Fitting a minibinder to a basic patch on a DUF503 protein

How do you grip a surface made mostly of long, flexible, positively charged side chains? This site, on a DUF503 domain-containing protein from a Myxococcales bacterium, has a helical stretch rich in lysine and arginine, with acidic residues and a few hydrophobic ones close by. A binder has to accommodate all three.

The target sequence is: MFIGVLRLVFQIPGAASLKDRRRVVKSFKDRVRARFPVSIAEVGDLERYQVATLGVAIISGEAARCDEVLSAVSRAAAQANDAVLADVATEIIPFGAGGSSIRGGIEQALSRSSNTEEDT

The starting binder, a 91-residue helical protein, is: SLEAAIAELRKFLVGSYKAEIRDEKDPKKAAKYQAALDKAKTGSKEELLELADLAEEVVEEEKKKDPEEAEEYRAELRLIRRLKKKLANAN

Co-folded model of the target and the binder:
Amino acid sequence: MFIGVLRLVFQIPGAASLKDRRRVVKSFKDRVRARFPVSIAEVGDLERYQVATLGVAIISGEAARCDEVLSAVSRAAAQANDAVLADVATEIIPFGAGGSSIRGGIEQALSRSSNTEEDT
Amino acid sequence: SLEAAIAELRKFLVGSYKAEIRDEKDPKKAAKYQAALDKAKTGSKEELLELADLAEEVVEEEKKKDPEEAEEYRAELRLIRRLKKKLANAN
């Protein structure tokens, strides 16, 4: 199993308030959710008017599928008219690679604990 | 400092009420937000705290309408509360 993670940093030079910023960020998140089978959330810079950091995640049995979808999301981000894509980072994380001795499984479980607060 | 806390909250409120006016289709609400904006530009410590309370109410109401984005609204509420606390505690 693979977890694809994408971090997008946007500059929003036209935002004069957090409300202006929210409109821009929500518009992008809605477009991504409508087109791609991913989870997307704002993960940083929440109190900055002109900067937004978004996280995107996808789970697949194939690393190539994660890469394909996240690359398409990155292209959509680069084409946004109401924000400027300033940074992109991608990681594809293998999860459940063999036996009970995997330390990565413990760290991945801690990452899932962070995601659990989103269910409520 | 008191001056810095006033300036920070004033900047936030001016930006917030400008954005509310821009989006508001109801003329009565738009007039209310315009009055809030005018008061925020020149208001005293006490007036800014009152306008911050109104801003909190607006954000809480918007959050109710948009539960999928609740974390973003909670972040704005935390900011408003921090700015109010800074101003209330400033000498």

Every structure and every effect on binding here comes from computational prediction, not measurement. Each step edits the running best and is compared with it.

We begin with Glu76His in the binder's fourth helix, where the glutamate packs against target Leu18 and forms a salt bridge with target Arg22. Swap in histidine and the binder ends up a stronger binder in the prediction, so this becomes the running best. His76 keeps the Leu18 contact and hydrogen bonds to the arginine. Its ring may suit a spot that is half greasy and half polar.

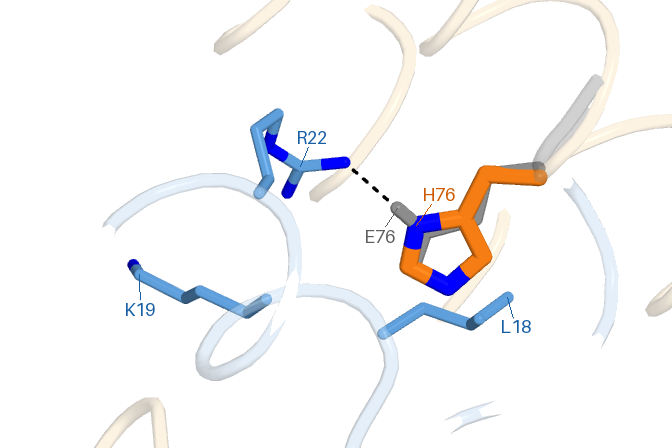
Glu76His beside target Leu18, Lys19 and Arg22, with the old side chain gray, the new one orange and target residues blue. Here and below, any dashes link polar atoms that lie close in one sampled model; the text follows the consensus of the predictions, so the two can differ.

Next comes Glu62Asp + Tyr73Trp. Glu62, in the third helix, pairs with target Lys19 and Arg22, while Tyr73, in the fourth, rests against that arginine. For this variant, the interface is predicted to bind worse, and both edits are dropped. Trp73 still meets the arginine, but Asp62 has no lasting partner, perhaps for lack of reach. This step alone cannot divide the blame.

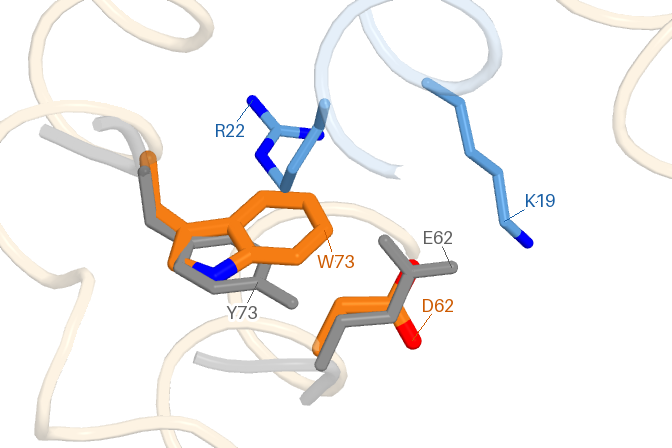
Glu62Asp + Tyr73Trp with target Lys19 and Arg22.

Glu20Asp + Glu72Asn changes a first-helix glutamate that packs and pairs with target Lys19, and a fourth-helix one that does the same with target Arg22. The pair appears to boost computed binding and is carried forward. Asp20 retains the salt bridge, while Asn72 packs against target Arg22 and hydrogen bonds to both it and target Glu42. An amide plausibly fits between opposite charges better than an acid, though neither edit is tested alone.

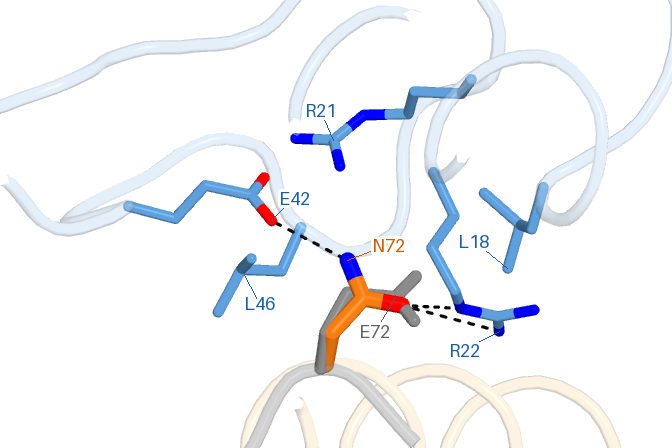
Glu72Asn among target Leu18, Arg21, Arg22, Glu42 and Leu46.

Phe12Met replaces a first-helix ring lying against target Tyr49. Once this variant is adopted, the binder is expected to hold the target more tightly, making it the running best. Met12 keeps that contact, binder Glu71 now touches target Leu46, and binder Leu79 reaches Tyr49. The flexible methionine may let the fourth helix settle closer.

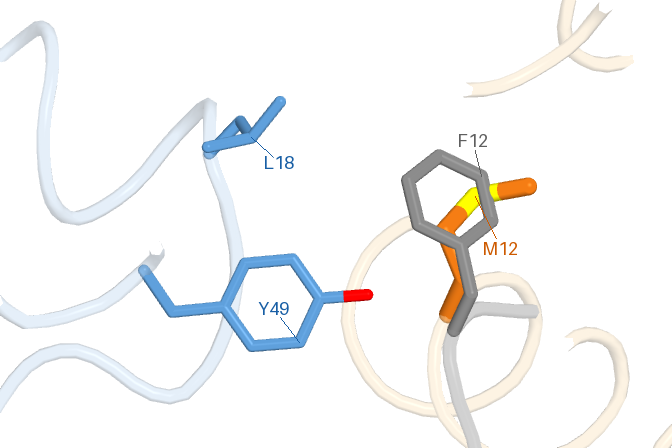
Phe12Met near target Leu18 and Tyr49.

Asp20Glu + Leu79Arg alters the binder's salt bridge to target Lys19 and a fourth-helix leucine nestled among target Leu18, Glu47 and Tyr49. In this binder, the pair sharply reduces predicted binding and is discarded. Glu20 keeps the bridge, but Arg79 touches only Leu18. Putting a charge into that hydrophobic cluster is the likelier culprit, although it is not isolated.

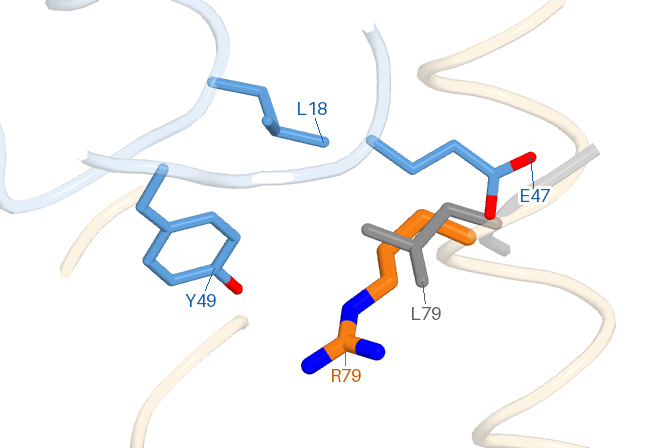
Leu79Arg with target Leu18, Glu47 and Tyr49.

Ser16Val edits a first-helix serine that only grazes target Ser17. With valine there, the modelled complex forms far less readily, so serine stays. Valine makes the same faint contact, which leaves the size of the loss unexplained.

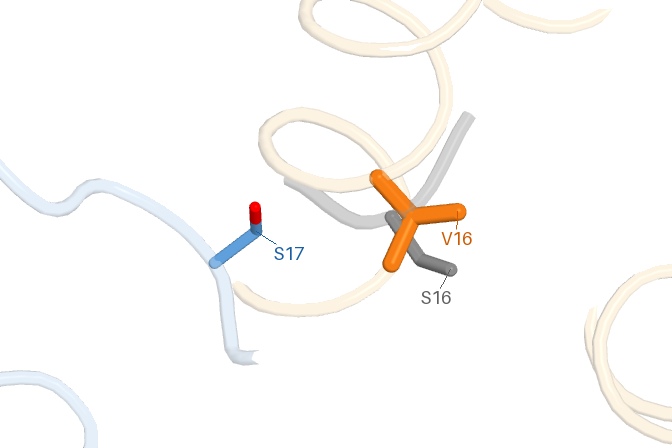
Ser16Val next to target Ser17.

Tyr73Leu replaces the binder ring resting on target Arg22. Swap in leucine and you get a much weaker binder in the prediction, so tyrosine is retained. Leu73 still touches the arginine, but binder Asn72 moves its hydrogen bond from there to target Arg21. Tyrosine's particular shape may help hold this network in place.

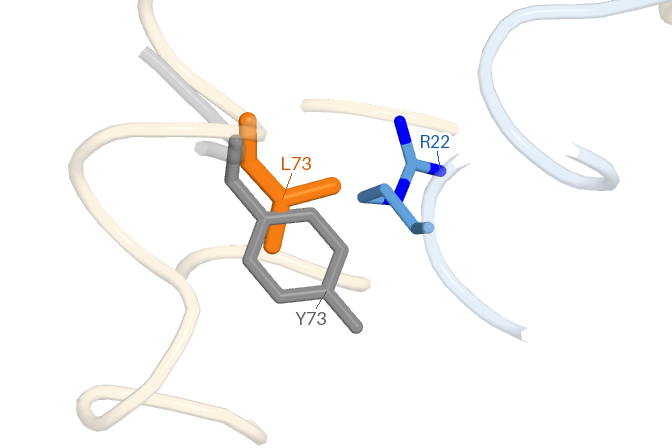
Tyr73Leu against target Arg22.

Ser16Lys + Glu68Phe combines the serine skimming target Ser17 with a binder loop glutamate paired with target Arg33. For this variant, the computed interface binds far worse, and it is set aside. Lys16 hardly touches Ser17, and Phe68 finds no stable contact. Losing a salt bridge and adding positive charge near a basic surface could both hurt.

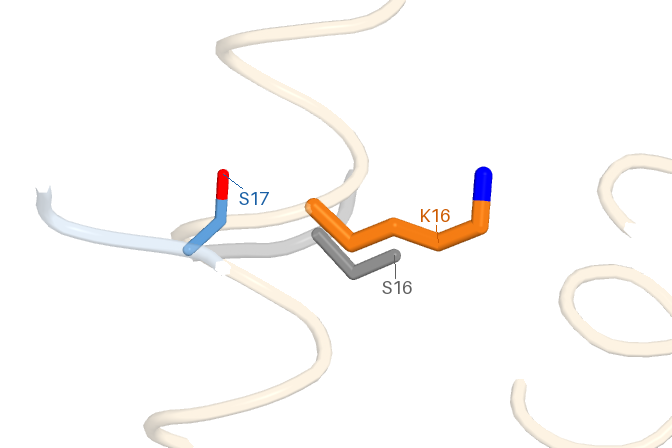
Ser16Lys next to target Ser17.

In Ala19Tyr + His76Gln, the first-helix alanine sits against target Lys19, and the histidine contacts target Leu18 and Arg22. The pair appears to compromise predicted binding severely and is not kept. Tyr19 spreads across target Lys19, Asp20 and Arg23, while Gln76 preserves the histidine's contacts and adds Lys19. Binder Asp23, however, stops packing on that lysine. Crowding is possible, but either edit could be responsible.

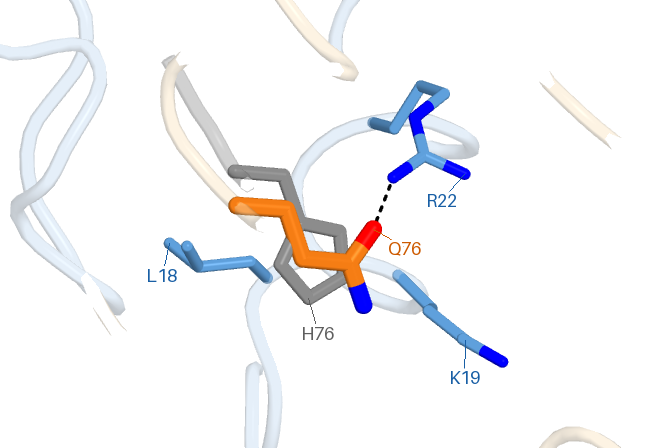
His76Gln with target Leu18, Lys19 and Arg22.

Tyr73Trp now comes alone, enlarging the binder ring on target Arg22. With this variant, the binder is expected to hold the target more loosely, so Tyr73 remains. Tryptophan maintains the arginine contact, but binder Asp23 no longer packs on target Lys19. The larger ring may shift the fit, and could account for the earlier loss alongside Glu62Asp.

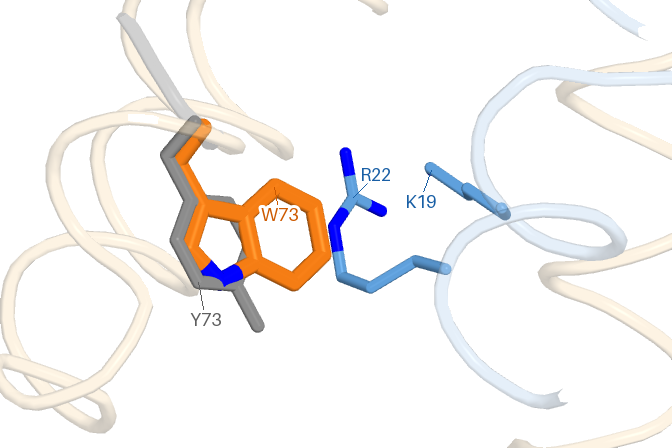
Tyr73Trp near target Lys19 and Arg22.

Glu69Arg reverses the charge of a binder loop residue that pairs with target Lys29 and lies near target Glu42. In this binder, it greatly reduces predicted binding and is rejected. The model cannot place the variant reliably, so there are no new contacts to read. Repulsion from the target's basic helix is a reasonable guess.

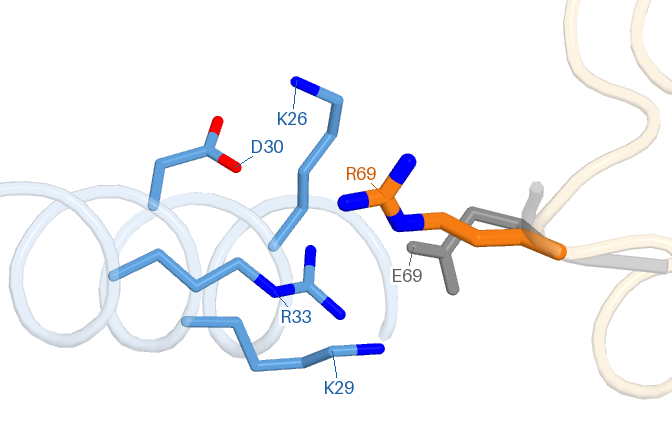
Glu69Arg with target Lys26, Lys29, Asp30 and Arg33.

Asp20Asn neutralizes a binder acid paired with target Lys19. After this edit, the modelled complex forms about as readily, and the running best keeps its aspartate. Asn20 hydrogen bonds to the same lysine. A polar contact seems sufficient here, perhaps because binder Asp23 and Glu62 also supply negative charge.

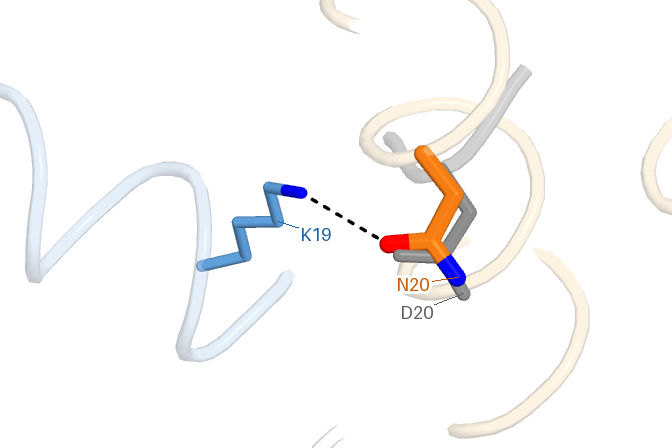
Asp20Asn beside target Lys19.

Asn72Glu + Arg82Lys changes two fourth-helix residues, the amide linking target Arg22 and Glu42 and an arginine paired with target Glu47. Swap these in and the binder is predicted to end up far weaker, so neither is kept. Glu72 presses against the like-charged Glu42 and loses the arginine, while Lys82 has no steady partner. Repulsion and shorter reach may both contribute.

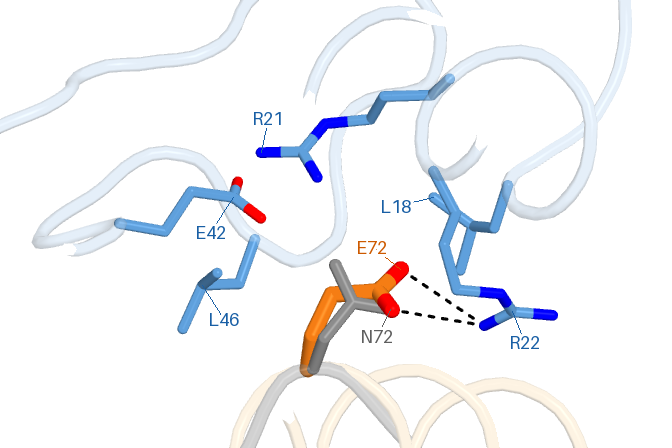
Asn72Glu among target Leu18, Arg21, Arg22, Glu42 and Leu46.

Glu62Ala trims a binder side chain that now forms its salt bridge with target Lys19 only. For this variant, the interface is computed to bind worse, and glutamate stays. Alanine makes no lasting contact, so this single edit suggests that the bridge is worth having.

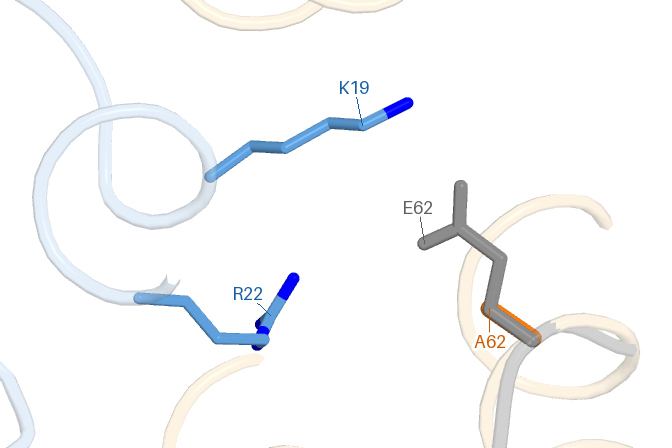
Glu62Ala near target Lys19 and Arg22.

Glu62Gln + Asp66Ile neutralizes that same partner of target Lys19, together with a binder loop aspartate brushing target Lys26. The pair appears to compromise modelled binding heavily and is dropped. Gln62 hydrogen bonds to the lysine, Ile66 has no stable contact, and binder Tyr73 replaces His76 as a hydrogen-bond partner of target Arg22. Removing two acids facing a basic patch is a plausible cause, with their shares unknown.

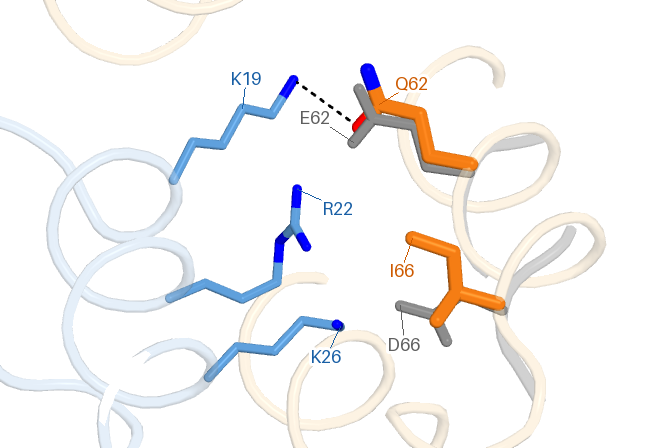
Glu62Gln + Asp66Ile with target Lys19, Arg22 and Lys26.

Ser16Trp + Ala19Ser edits two small first-helix residues, one grazing target Ser17 and the other touching target Lys19. With both in place, the binder is expected to grip more loosely, and the running best stands. Trp16 packs on the lysine, and Ser19 hydrogen bonds to target Ser17 and Asp20. Meanwhile the lysine loses its bridge to binder Glu62 and its packing with binder Asp23, so the new contacts may displace more useful ones.

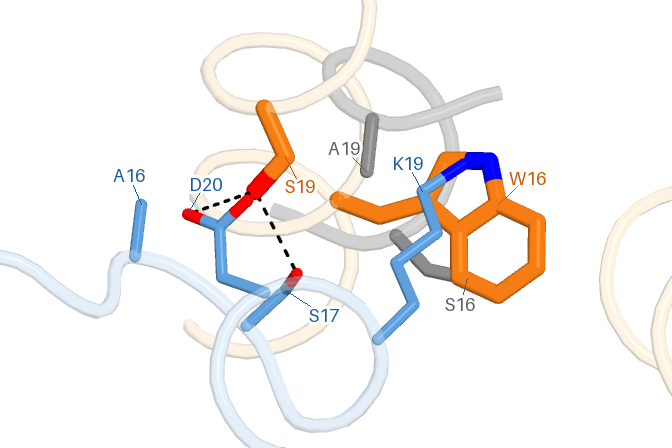
Ser16Trp + Ala19Ser with target Ala16, Ser17, Lys19 and Asp20.

Asn72Tyr puts a ring in place of the binder amide joining target Arg22 and Glu42. In this binder, it cuts predicted binding steeply and is discarded. Tyr72 packs against target Leu18 and Arg22 but makes neither hydrogen bond. Binder Glu62 and Glu71 also lose their contacts with target Lys19 and Leu46, respectively. Extra packing apparently cannot replace the compact polar link.

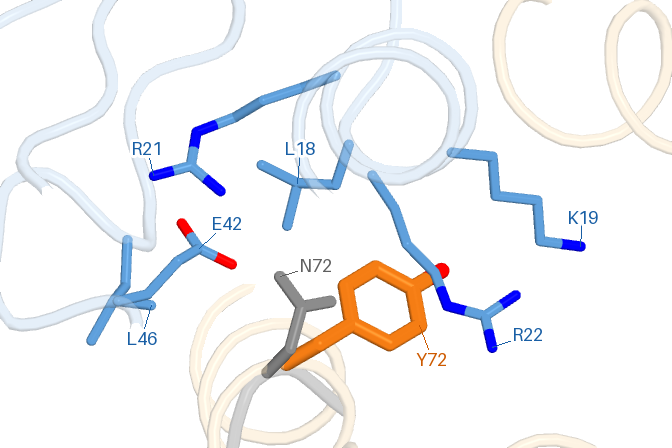
Asn72Tyr among target Leu18, Lys19, Arg21, Arg22, Glu42 and Leu46.

Ala19Leu + Ala75Ser changes the binder alanines touching target Lys19 and, from the fourth helix, target Leu46. With these edits, the modelled complex forms much less readily, so both alanines remain. No trustworthy binding arrangement emerges. Bulk at binder position 19 or a hydroxyl against the leucine might be responsible, but that is speculation.

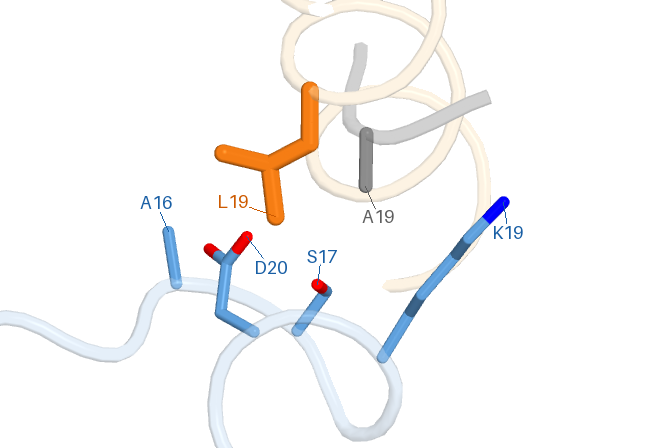
Ala19Leu, laid onto the earlier design's pose, with target Ala16, Ser17, Lys19 and Asp20.

His76Arg replaces the binder histidine that packs on target Leu18 and hydrogen bonds to target Arg22. Swap in arginine and the predicted result is a far weaker binder, so histidine stays. Arg76 touches target Leu18 and Lys19 but brings its charge close to target Arg22, which loses its hydrogen bond to binder Asn72 and its packing with Tyr73. Repulsion probably unsettles that cluster.

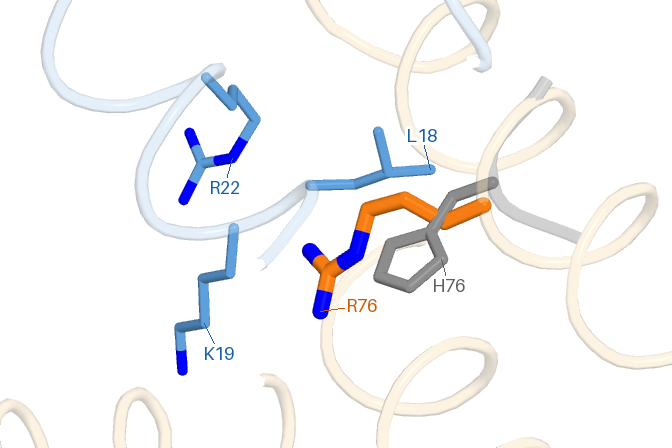
His76Arg with target Leu18, Lys19 and Arg22.

The overall best is therefore Phe12Met + Glu20Asp + Glu72Asn + Glu76His, predicted to bind far better than the starting design, with a confidently modelled interface.

Its sequence is: SLEAAIAELRKMLVGSYKADIRDEKDPKKAAKYQAALDKAKTGSKEELLELADLAEEVVEEEKKKDPEEAENYRAHLRLIRRLKKKLANAN

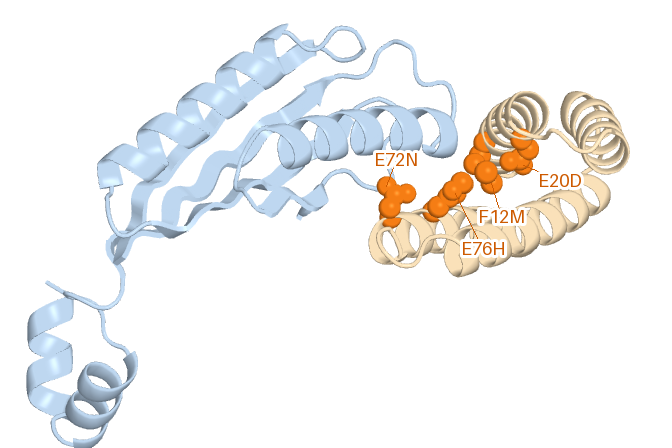
The whole final complex, with the target pale blue, the binder pale orange and side chains that differ from the start as orange spheres.

So what does this target want? Around target Arg22, the predictions favor neutral, polar partners of the right shape: binder Asn72, which also reaches target Glu42, along with Tyr73 and His76. Acids are favored farther along the basic surface, with binder Glu62 on target Lys19 and Glu69 on target Lys29, probably helped by Glu68 on target Arg33. Binder Asp23 also pairs with target Lys19 and Arg23, though it is never varied, and position 20 accepts aspartate or asparagine.

At the hydrophobic edge, the predictions favor binder Met12 on target Tyr49. They also support keeping Leu79 against target Leu18 and Tyr49, Ala75 against target Leu46 and Arg82 paired with target Glu47, although that evidence comes from paired edits.

They argue against positive charge at binder positions 69 and 76, tyrosine at 72, and leucine or tryptophan at 73. Binder Ser16 and Ala19 look best left alone, since every variant changing them fares worse. Additional contacts are no guarantee of better predicted binding, especially when they disturb the partners already gathered around target Lys19 and Arg22.